# Reshaping a nanobody against a bacterial acyl carrier protein

The surface this nanobody covers is a largely helical face of a bacterial acyl carrier protein, where leucine, isoleucine, valine and phenylalanine side chains lie beside several acidic residues.

Target sequence: MSVVRLDRGRITLAVKKVVIAESRLTISPDQVADDEPLNGALLSINSLGFVGMLIQLEDQLDVTLNDDLFVGRSFTTVADLVDVIQNHSEIGG

Starting nanobody: QVQLVESVGGLVQPGDSLRLSCAASGPNSDIRVMAWFRQVPGKEREFVSHIFGESFKTYADSVEGRFTISRDSAKRTVYLQMNTLAPEDTAAYYCAAIARRYYRSLGGGPRFSWGQGTLVTVSS

Structure prediction before any mutation:
Amino acid sequence: MSVVRLDRGRITLAVKKVVIAESRLTISPDQVADDEPLNGALLSINSLGFVGMLIQLEDQLDVTLNDDLFVGRSFTTVADLVDVIQNHSEIGG
Amino acid sequence: QVQLVESVGGLVQPGDSLRLSCAASGPNSDIRVMAWFRQVPGKEREFVSHIFGESFKTYADSVEGRFTISRDSAKRTVYLQMNTLAPEDTAAYYCAAIARRYYRSLGGGPRFSWGQGTLVTVSS
């Protein structure tokens, strides 16, 4: 049975909104580059904030993210997180 | 709404191990994150470990390599295996959980449901 693929544009927008909120910023998603570091000069995402973001993304995107997708990985940029969600969104239950 | 009940803690000696468990109950909650925090009297509650799903685990630097978090989703239970305990690990340990409905608070950050806490004492 085929699984509904999430649109990359939708994933990117959701990720940008959530990283802005977790970094406690009041900027527009348009002000966050796809290659923006998740923990750098603009964004500040720690491990607890990261897990909170995953829950928010599940709610906003109406998906269940397979926890195996995140094990043993470092996420450097916004695009890195978008890539993982897009490439593996069809595997989770 | 989600109710969390920790196992009984204990009094142990330095170098000993202890395993804590925490069972979640309540109506129809999809618990995505379970966590352990601890609090030394007179200090703020500090993060120990959390688990997203069953396999994505994170630890505070002070316990990494000594503590292991795990989860049994069928039993709605999280565990904390504490090895090589030291007097600095003496604290009240609290279980925490976040259900699928993520609660936004002003200033960000996840909103936890909390257990009553259980005391672990490592004698000096």

Numbering runs sequentially along each chain, without an antibody scheme. At the start, the binder's V33, H50, F52, F56, I98 and F112 cover a hydrophobic patch formed by the target's L48, F50, V51, L54, I55, F70 and V71. At its rim, binder R32 pairs with target E58, and the CDR2 loop hydrogen-bonds to target D67 and D68.

All structures and binding changes here come from computation, with no laboratory measurement. Each mutant is compared with the parent sequence, meaning the best design so far.

## F to W at position 56, G to N at 109

This mutant is predicted to impair binding. In CDR2, tryptophan covers the same target residues as phenylalanine, F50, V51, L54, F70 and V71, so its extra bulk finds no new partner. CDR3 position 109 stops grazing target E22, and binder H50 loses target L48. Both swaps are dropped.

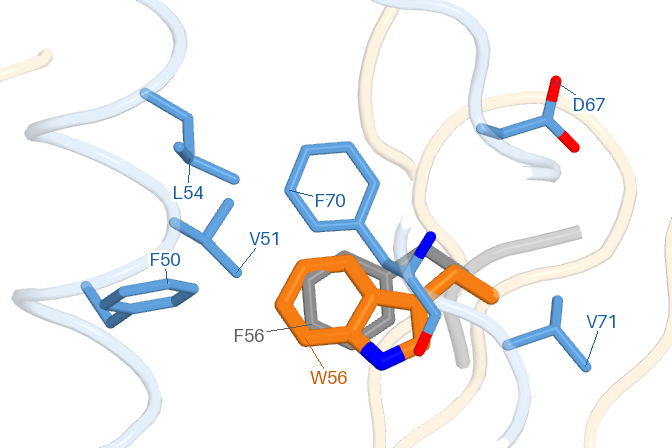
F to W at position 56 near target F50, V51, F70 and V71, with the old side chain gray, the new one orange and target residues blue. The close-ups each come from a single predicted structure, whose polar contacts are dashed; the text goes by what most predictions agree on, which may be fewer bonds.

## F to D at position 52, E to A at 54, R to K at 100 and 104

These swaps come out far behind in the prediction, with no reliable placement on the target. In the parent sequence, F52 of CDR2 lies against target V51, L54, D67 and F70. Aspartate would put a negative charge between hydrophobic groups and another acid, a plausible cause, though the other swaps may contribute.

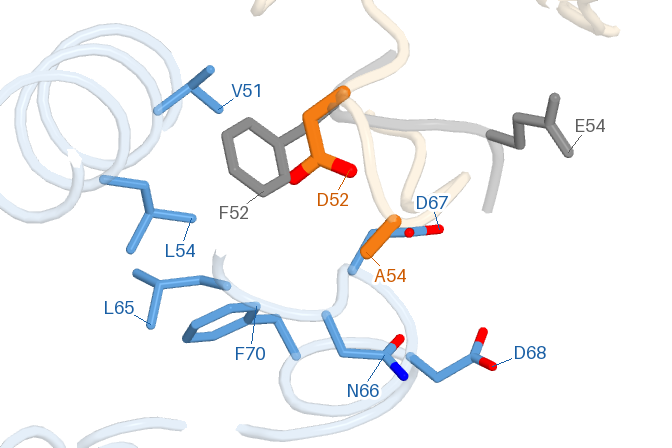
F to D at position 52 and E to A at 54, laid onto the parent's pose near target V51, L54, D67 and F70.

## F to L at position 52, S to M at 55, Y to F at 102, R to K at 104

Predicted binding is impaired, and the mutant's placement is uncertain. Leucine lacks the ring of binder F52, while methionine lacks the hydroxyl that S55 offers target D67 and D68. The CDR3 residues 102 and 104 had little contact to lose, so CDR2 is the likelier source of trouble.

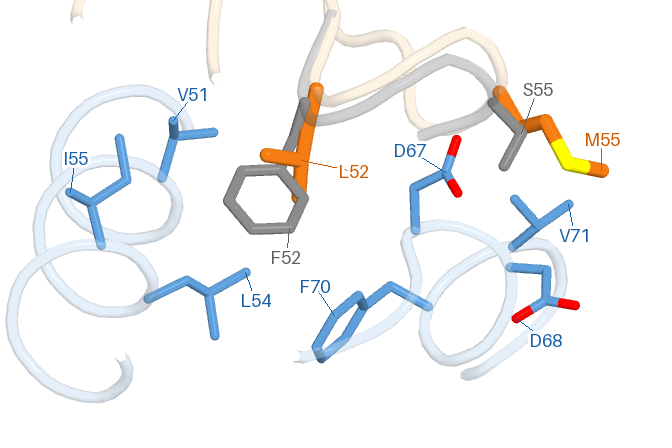
F to L at position 52 and S to M at 55, with target V51, L54, D67, D68 and F70.

## F to V at position 52, G to S at 109

The pair is predicted to impair binding greatly, leaving no dependable pose. Since binder G109 only brushed target E22, suspicion falls on position 52. Valine is hydrophobic but probably too short to span the target surface from V51 to F70. The starting sequence remains the parent.

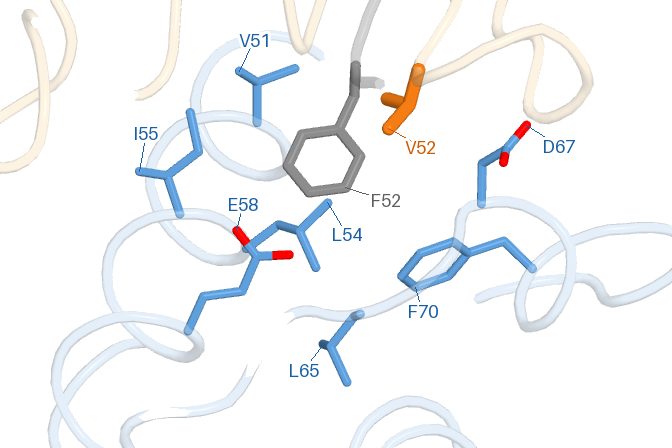
F to V at position 52, with target V51, L54, D67 and F70.

## S to R at position 55, T to H at 58, R to G at 101, L to T at 106

This mutant comes out ahead in the prediction and becomes the parent sequence. Binder R55 keeps the backbone hydrogen bond to target D67 and forms salt bridges with D67 and D68, a natural match for neighboring acids. Nearby, binder H58 settles against target S47.

In CDR3, G101 gains a backbone hydrogen bond to target D59, and R100 now pairs with target E58, while T106 has no lasting contact. The credit cannot be divided among the swaps.

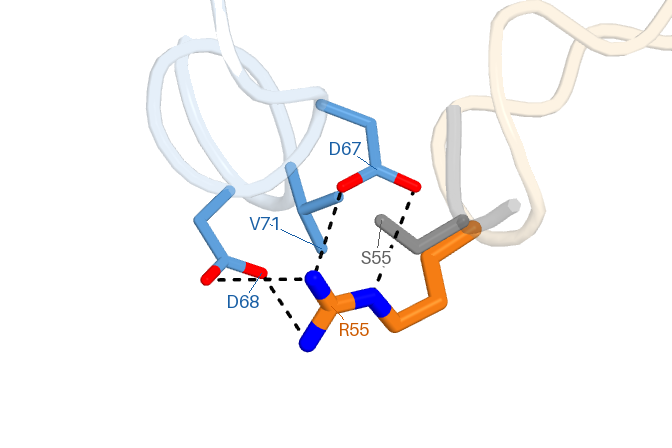
S to R at position 55, with target D67, D68 and V71.

## G to L at position 53, E to D at 54, R to Y at 100, G to Y at 101

The prediction puts this mutant far behind, without a trustworthy pose. The tyrosines remove the charge that binder R100 presents to target E58 and add bulk where the G101 backbone meets target D59. Either could matter, as could the CDR2 swaps beside target D67.

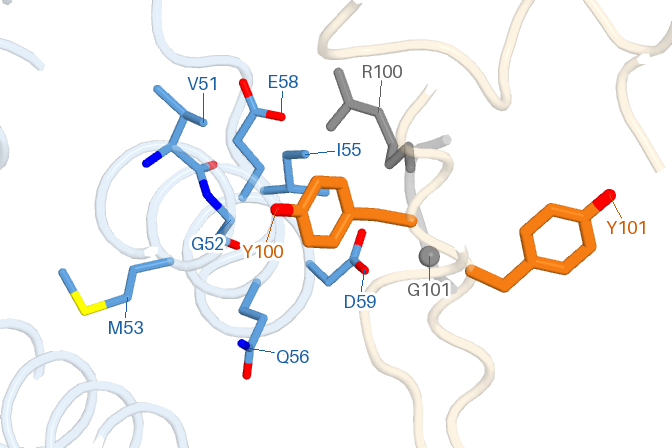
R to Y at position 100 and G to Y at 101, laid onto the parent's pose near target I55, Q56, E58 and D59.

## R to E at position 32, F to A at 52, F to V at 56, Y to R at 103

A large loss of binding is predicted, and no convincing complex emerges. In CDR1, glutamate would face its former partner, target E58, with a like charge. Both CDR2 phenylalanines shrink over the hydrophobic patch, and binder Y103 no longer offers its ring to target G52 and Q56. No single cause can be picked out.

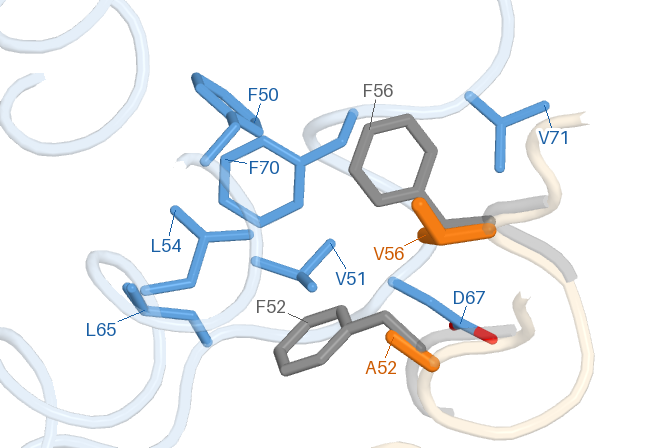
F to V at position 56 and F to A at 52, laid onto the parent's pose near target V51, L54, F70 and V71.

## G to L at position 53, S to G at 105

Predicted binding is essentially unchanged. Binder L53 rests against target N66 and D67, position 105 stops brushing target A21, and binder R100 shifts its salt bridge from target E58 to D59. Leucine is accommodated, but may gain little from such polar neighbors. Neither swap is kept.

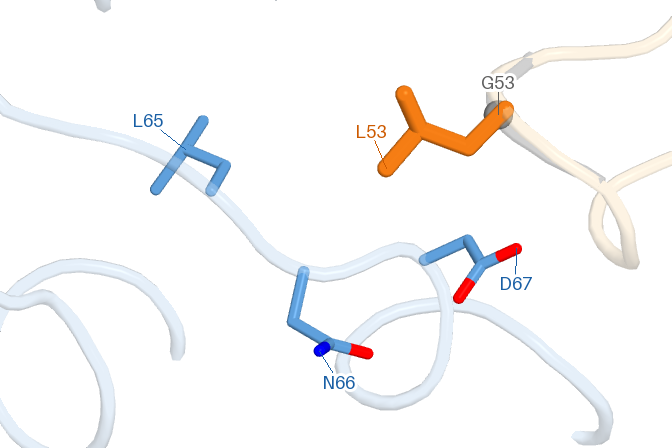
G to L at position 53, with target L65, N66 and D67.

## F to V at position 56, H to L at 58, G to D at 101, G to H at 108

This set is predicted to impair binding. Binder V56 gives up the hydrophobic patch and touches only target D67, while L58 still meets target S47. Replacing the CDR3 glycines costs backbone hydrogen bonds to target D59 and R24, and the new aspartate may be repelled by D59. Fresh packing on target I55 and D59 apparently fails to compensate.

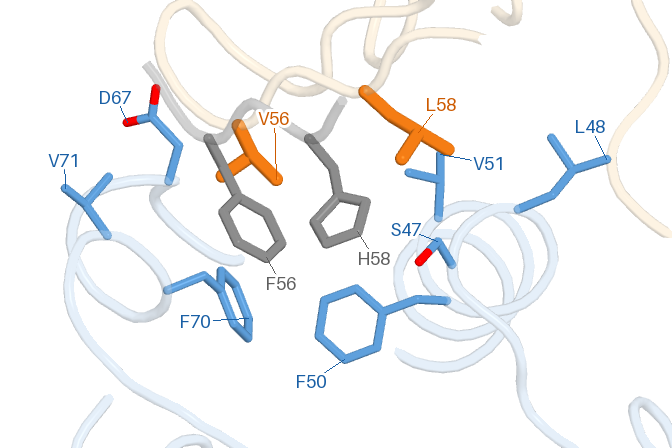
F to V at position 56 and H to L at 58, with target S47, V51, D67, F70 and V71.

## F to L at position 52, G to F at 53

The mutant falls behind in the prediction. Binder F53 spreads over target L65, N66, D67, L69 and F70, but L52 trades target L54 and D67 for V51. Binder F56 also loses target F50 and V51, and H50 loses L48. Contact gained at the edge seems a poor exchange for packing at the center.

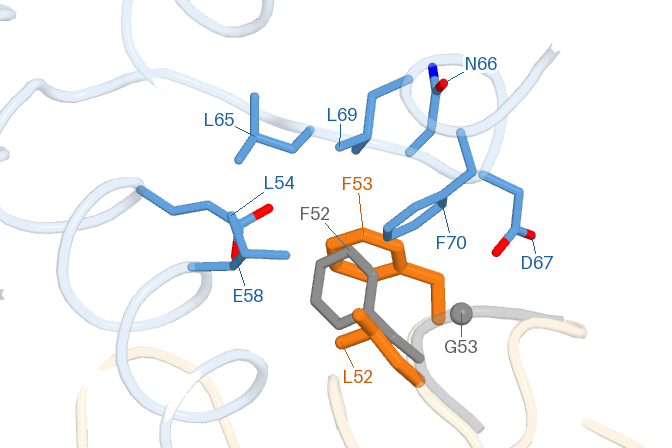
F to L at position 52 and G to F at 53, with target L54, L65, N66, D67 and F70.

## R to V at position 55, R to I at 100

Together these swaps are predicted to impair binding. Binder V55 retains the backbone bond to target D67 and touches D68 and V71, but cannot form salt bridges. Binder I100 only skims target I55 and E58. The acidic rim appears to prefer positive partners, though the two losses cannot be separated.

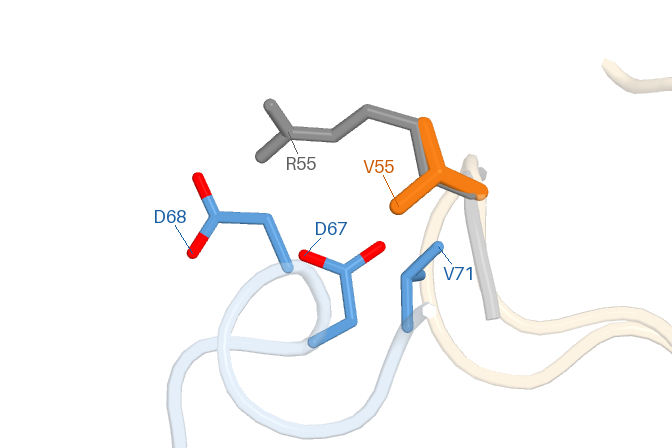
R to V at position 55, with target D67, D68 and V71.

## G to R at position 108, F to V at 112

The prediction is level with the parent sequence, which stays. These CDR3 swaps lose a backbone bond to target R24 and a faint touch on target L48. Meanwhile, binder H50 gains a hydrogen bond to target S47, and Y103 moves from target Q56 to D59 and Q60, perhaps offsetting the losses.

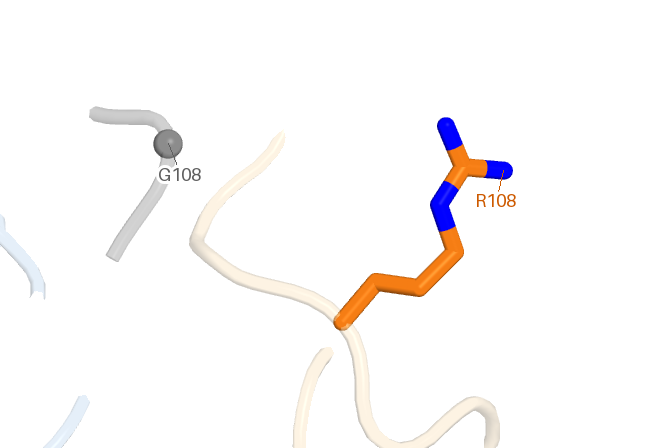
G to R at position 108, with the old binder laid onto the new pose and no target residue close enough to draw.

## R to K at position 32, F to Y at 52

This pair is predicted to improve binding and is carried forward. Binder K32 preserves the packing on target I55 and the salt bridge to E58, but releases the backbone of target L65. Binder Y52 now hydrogen-bonds to that backbone and to E58, while covering target V51, L54, D67 and F70.

Tyrosine seems suited to this boundary, with a ring for the hydrophobic patch and a hydroxyl for its rim, although it is not tested alone. The gain comes despite binder R100 losing its salt bridge and F56 losing target L54.

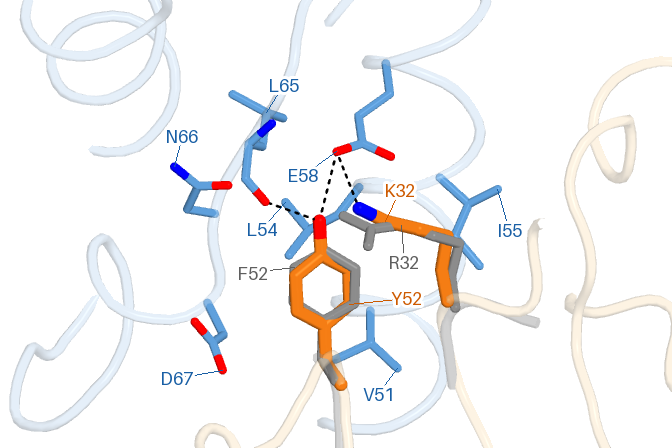
F to Y at position 52 and R to K at 32, with target L54, I55, E58 and L65.

## S to L at position 105, R to E at 111

Predicted binding holds steady. Neither CDR3 position has a persistent target contact before or after, which probably explains why even a charge reversal goes unnoticed. The parent sequence is retained.

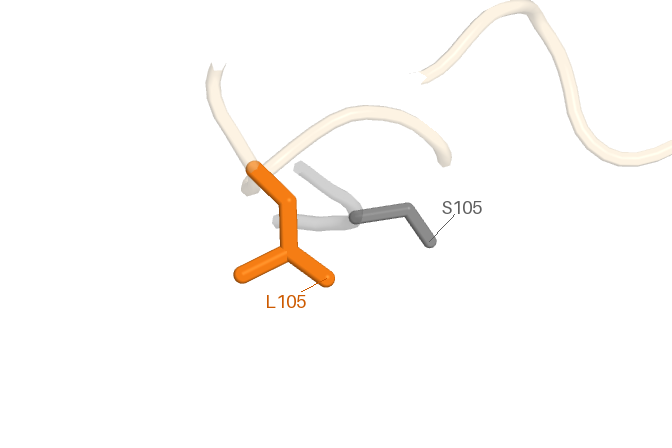
S to L at position 105, with no target residue close enough to draw.

## E to G at position 54, H to M at 58, Y to R at 103, P to N at 110

This mutant trails far behind in the prediction. Binder G54 keeps the backbone bond to target D67, but M58 loses histidine's hydrogen bond to target S47, and R103 finds no stable partner where tyrosine lay on target Q56. Although binder N110 reaches target G52, V33 loses target I55 and F56 loses V51, suggesting a loosened hydrophobic center.

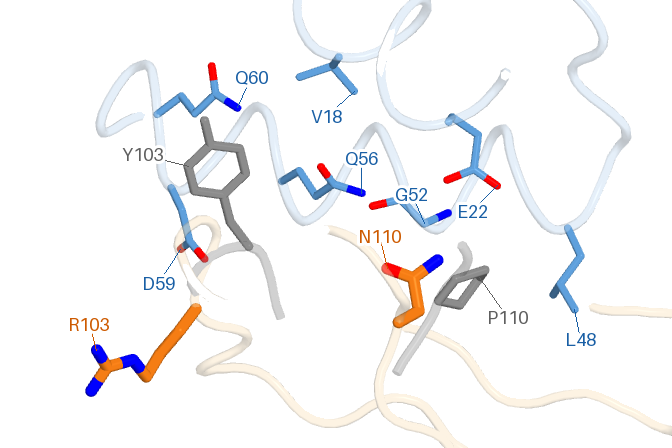
Y to R at position 103 and P to N at 110, with target E22, G52, Q56 and D59.

## S to L at position 29, F to L at 56, S to L at 105, G to P at 107

These swaps come out ahead in the prediction and are kept. Binder L29 in CDR1 stays clear of the target, and L56 holds target F70 and V71 while releasing F50 and V51.

The new contacts arise in CDR3. Binder L105 lies against target E22 and R24, the backbones of T106 and P107 hydrogen-bond to R24, and P110 meets target L48, which binder F37 loses. Leucine 105 made no steady contact in its earlier mutant, so its setting evidently matters. Proline may stiffen the loop in a helpful shape.

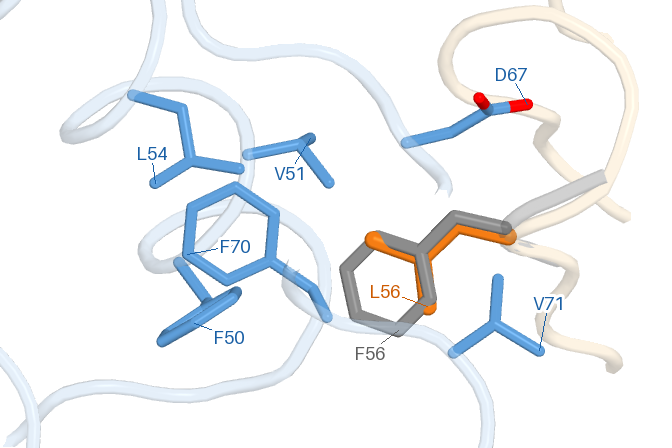
F to L at position 56, with target F50, V51, F70 and V71.

## What this target wants from a binder

That last mutant is the best overall. It comes out far ahead of the starting nanobody in the prediction, with a moderately confident modelled interface.

Final sequence: QVQLVESVGGLVQPGDSLRLSCAASGPNLDIKVMAWFRQVPGKEREFVSHIYGERLKHYADSVEGRFTISRDSAKRTVYLQMNTLAPEDTAAYYCAAIARGYYRLTPGGPRFSWGQGTLVTVSS

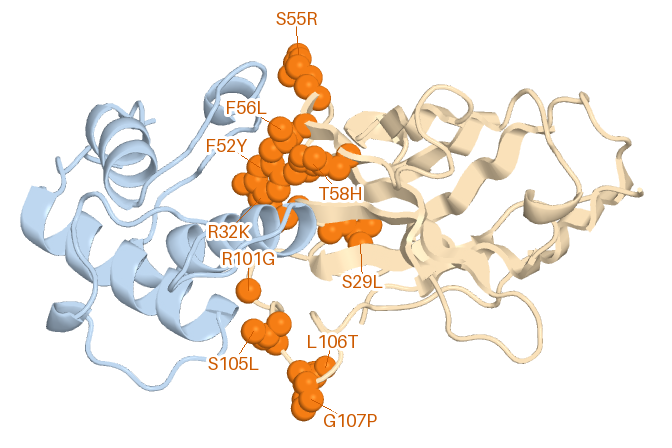
The final complex, with the target pale blue, the binder pale orange and side chains that differ from the start as orange spheres.

The predictions favor a hydrophobic center bordered by positive charge, with the caution that every mutant combines swaps. Binder position 52 appears to need an aromatic ring over target V51 and L54, with tyrosine also reaching the L65 backbone. Position 56 suits leucine or phenylalanine against target F70 and V71. Binder V33 and I98 cover target I55, while H50 and H58 meet target S47.

At the acidic rim, the favored binder residues are lysine or arginine at 32 for target E58, arginine at 55 for target D67 and D68, and arginine at 100 beside E58. In CDR3, the predictions favor glycine at 101, tyrosine at 103, and a leucine-threonine-proline stretch at 105 to 107 that reaches target E22 and R24.

The swaps to avoid, judging by the mutants that fall behind in the prediction, are nonaromatic residues at 52, valine or tryptophan at 56, arginine at 103, and acids or hydrophobic replacements where the binder meets the target's negative charges.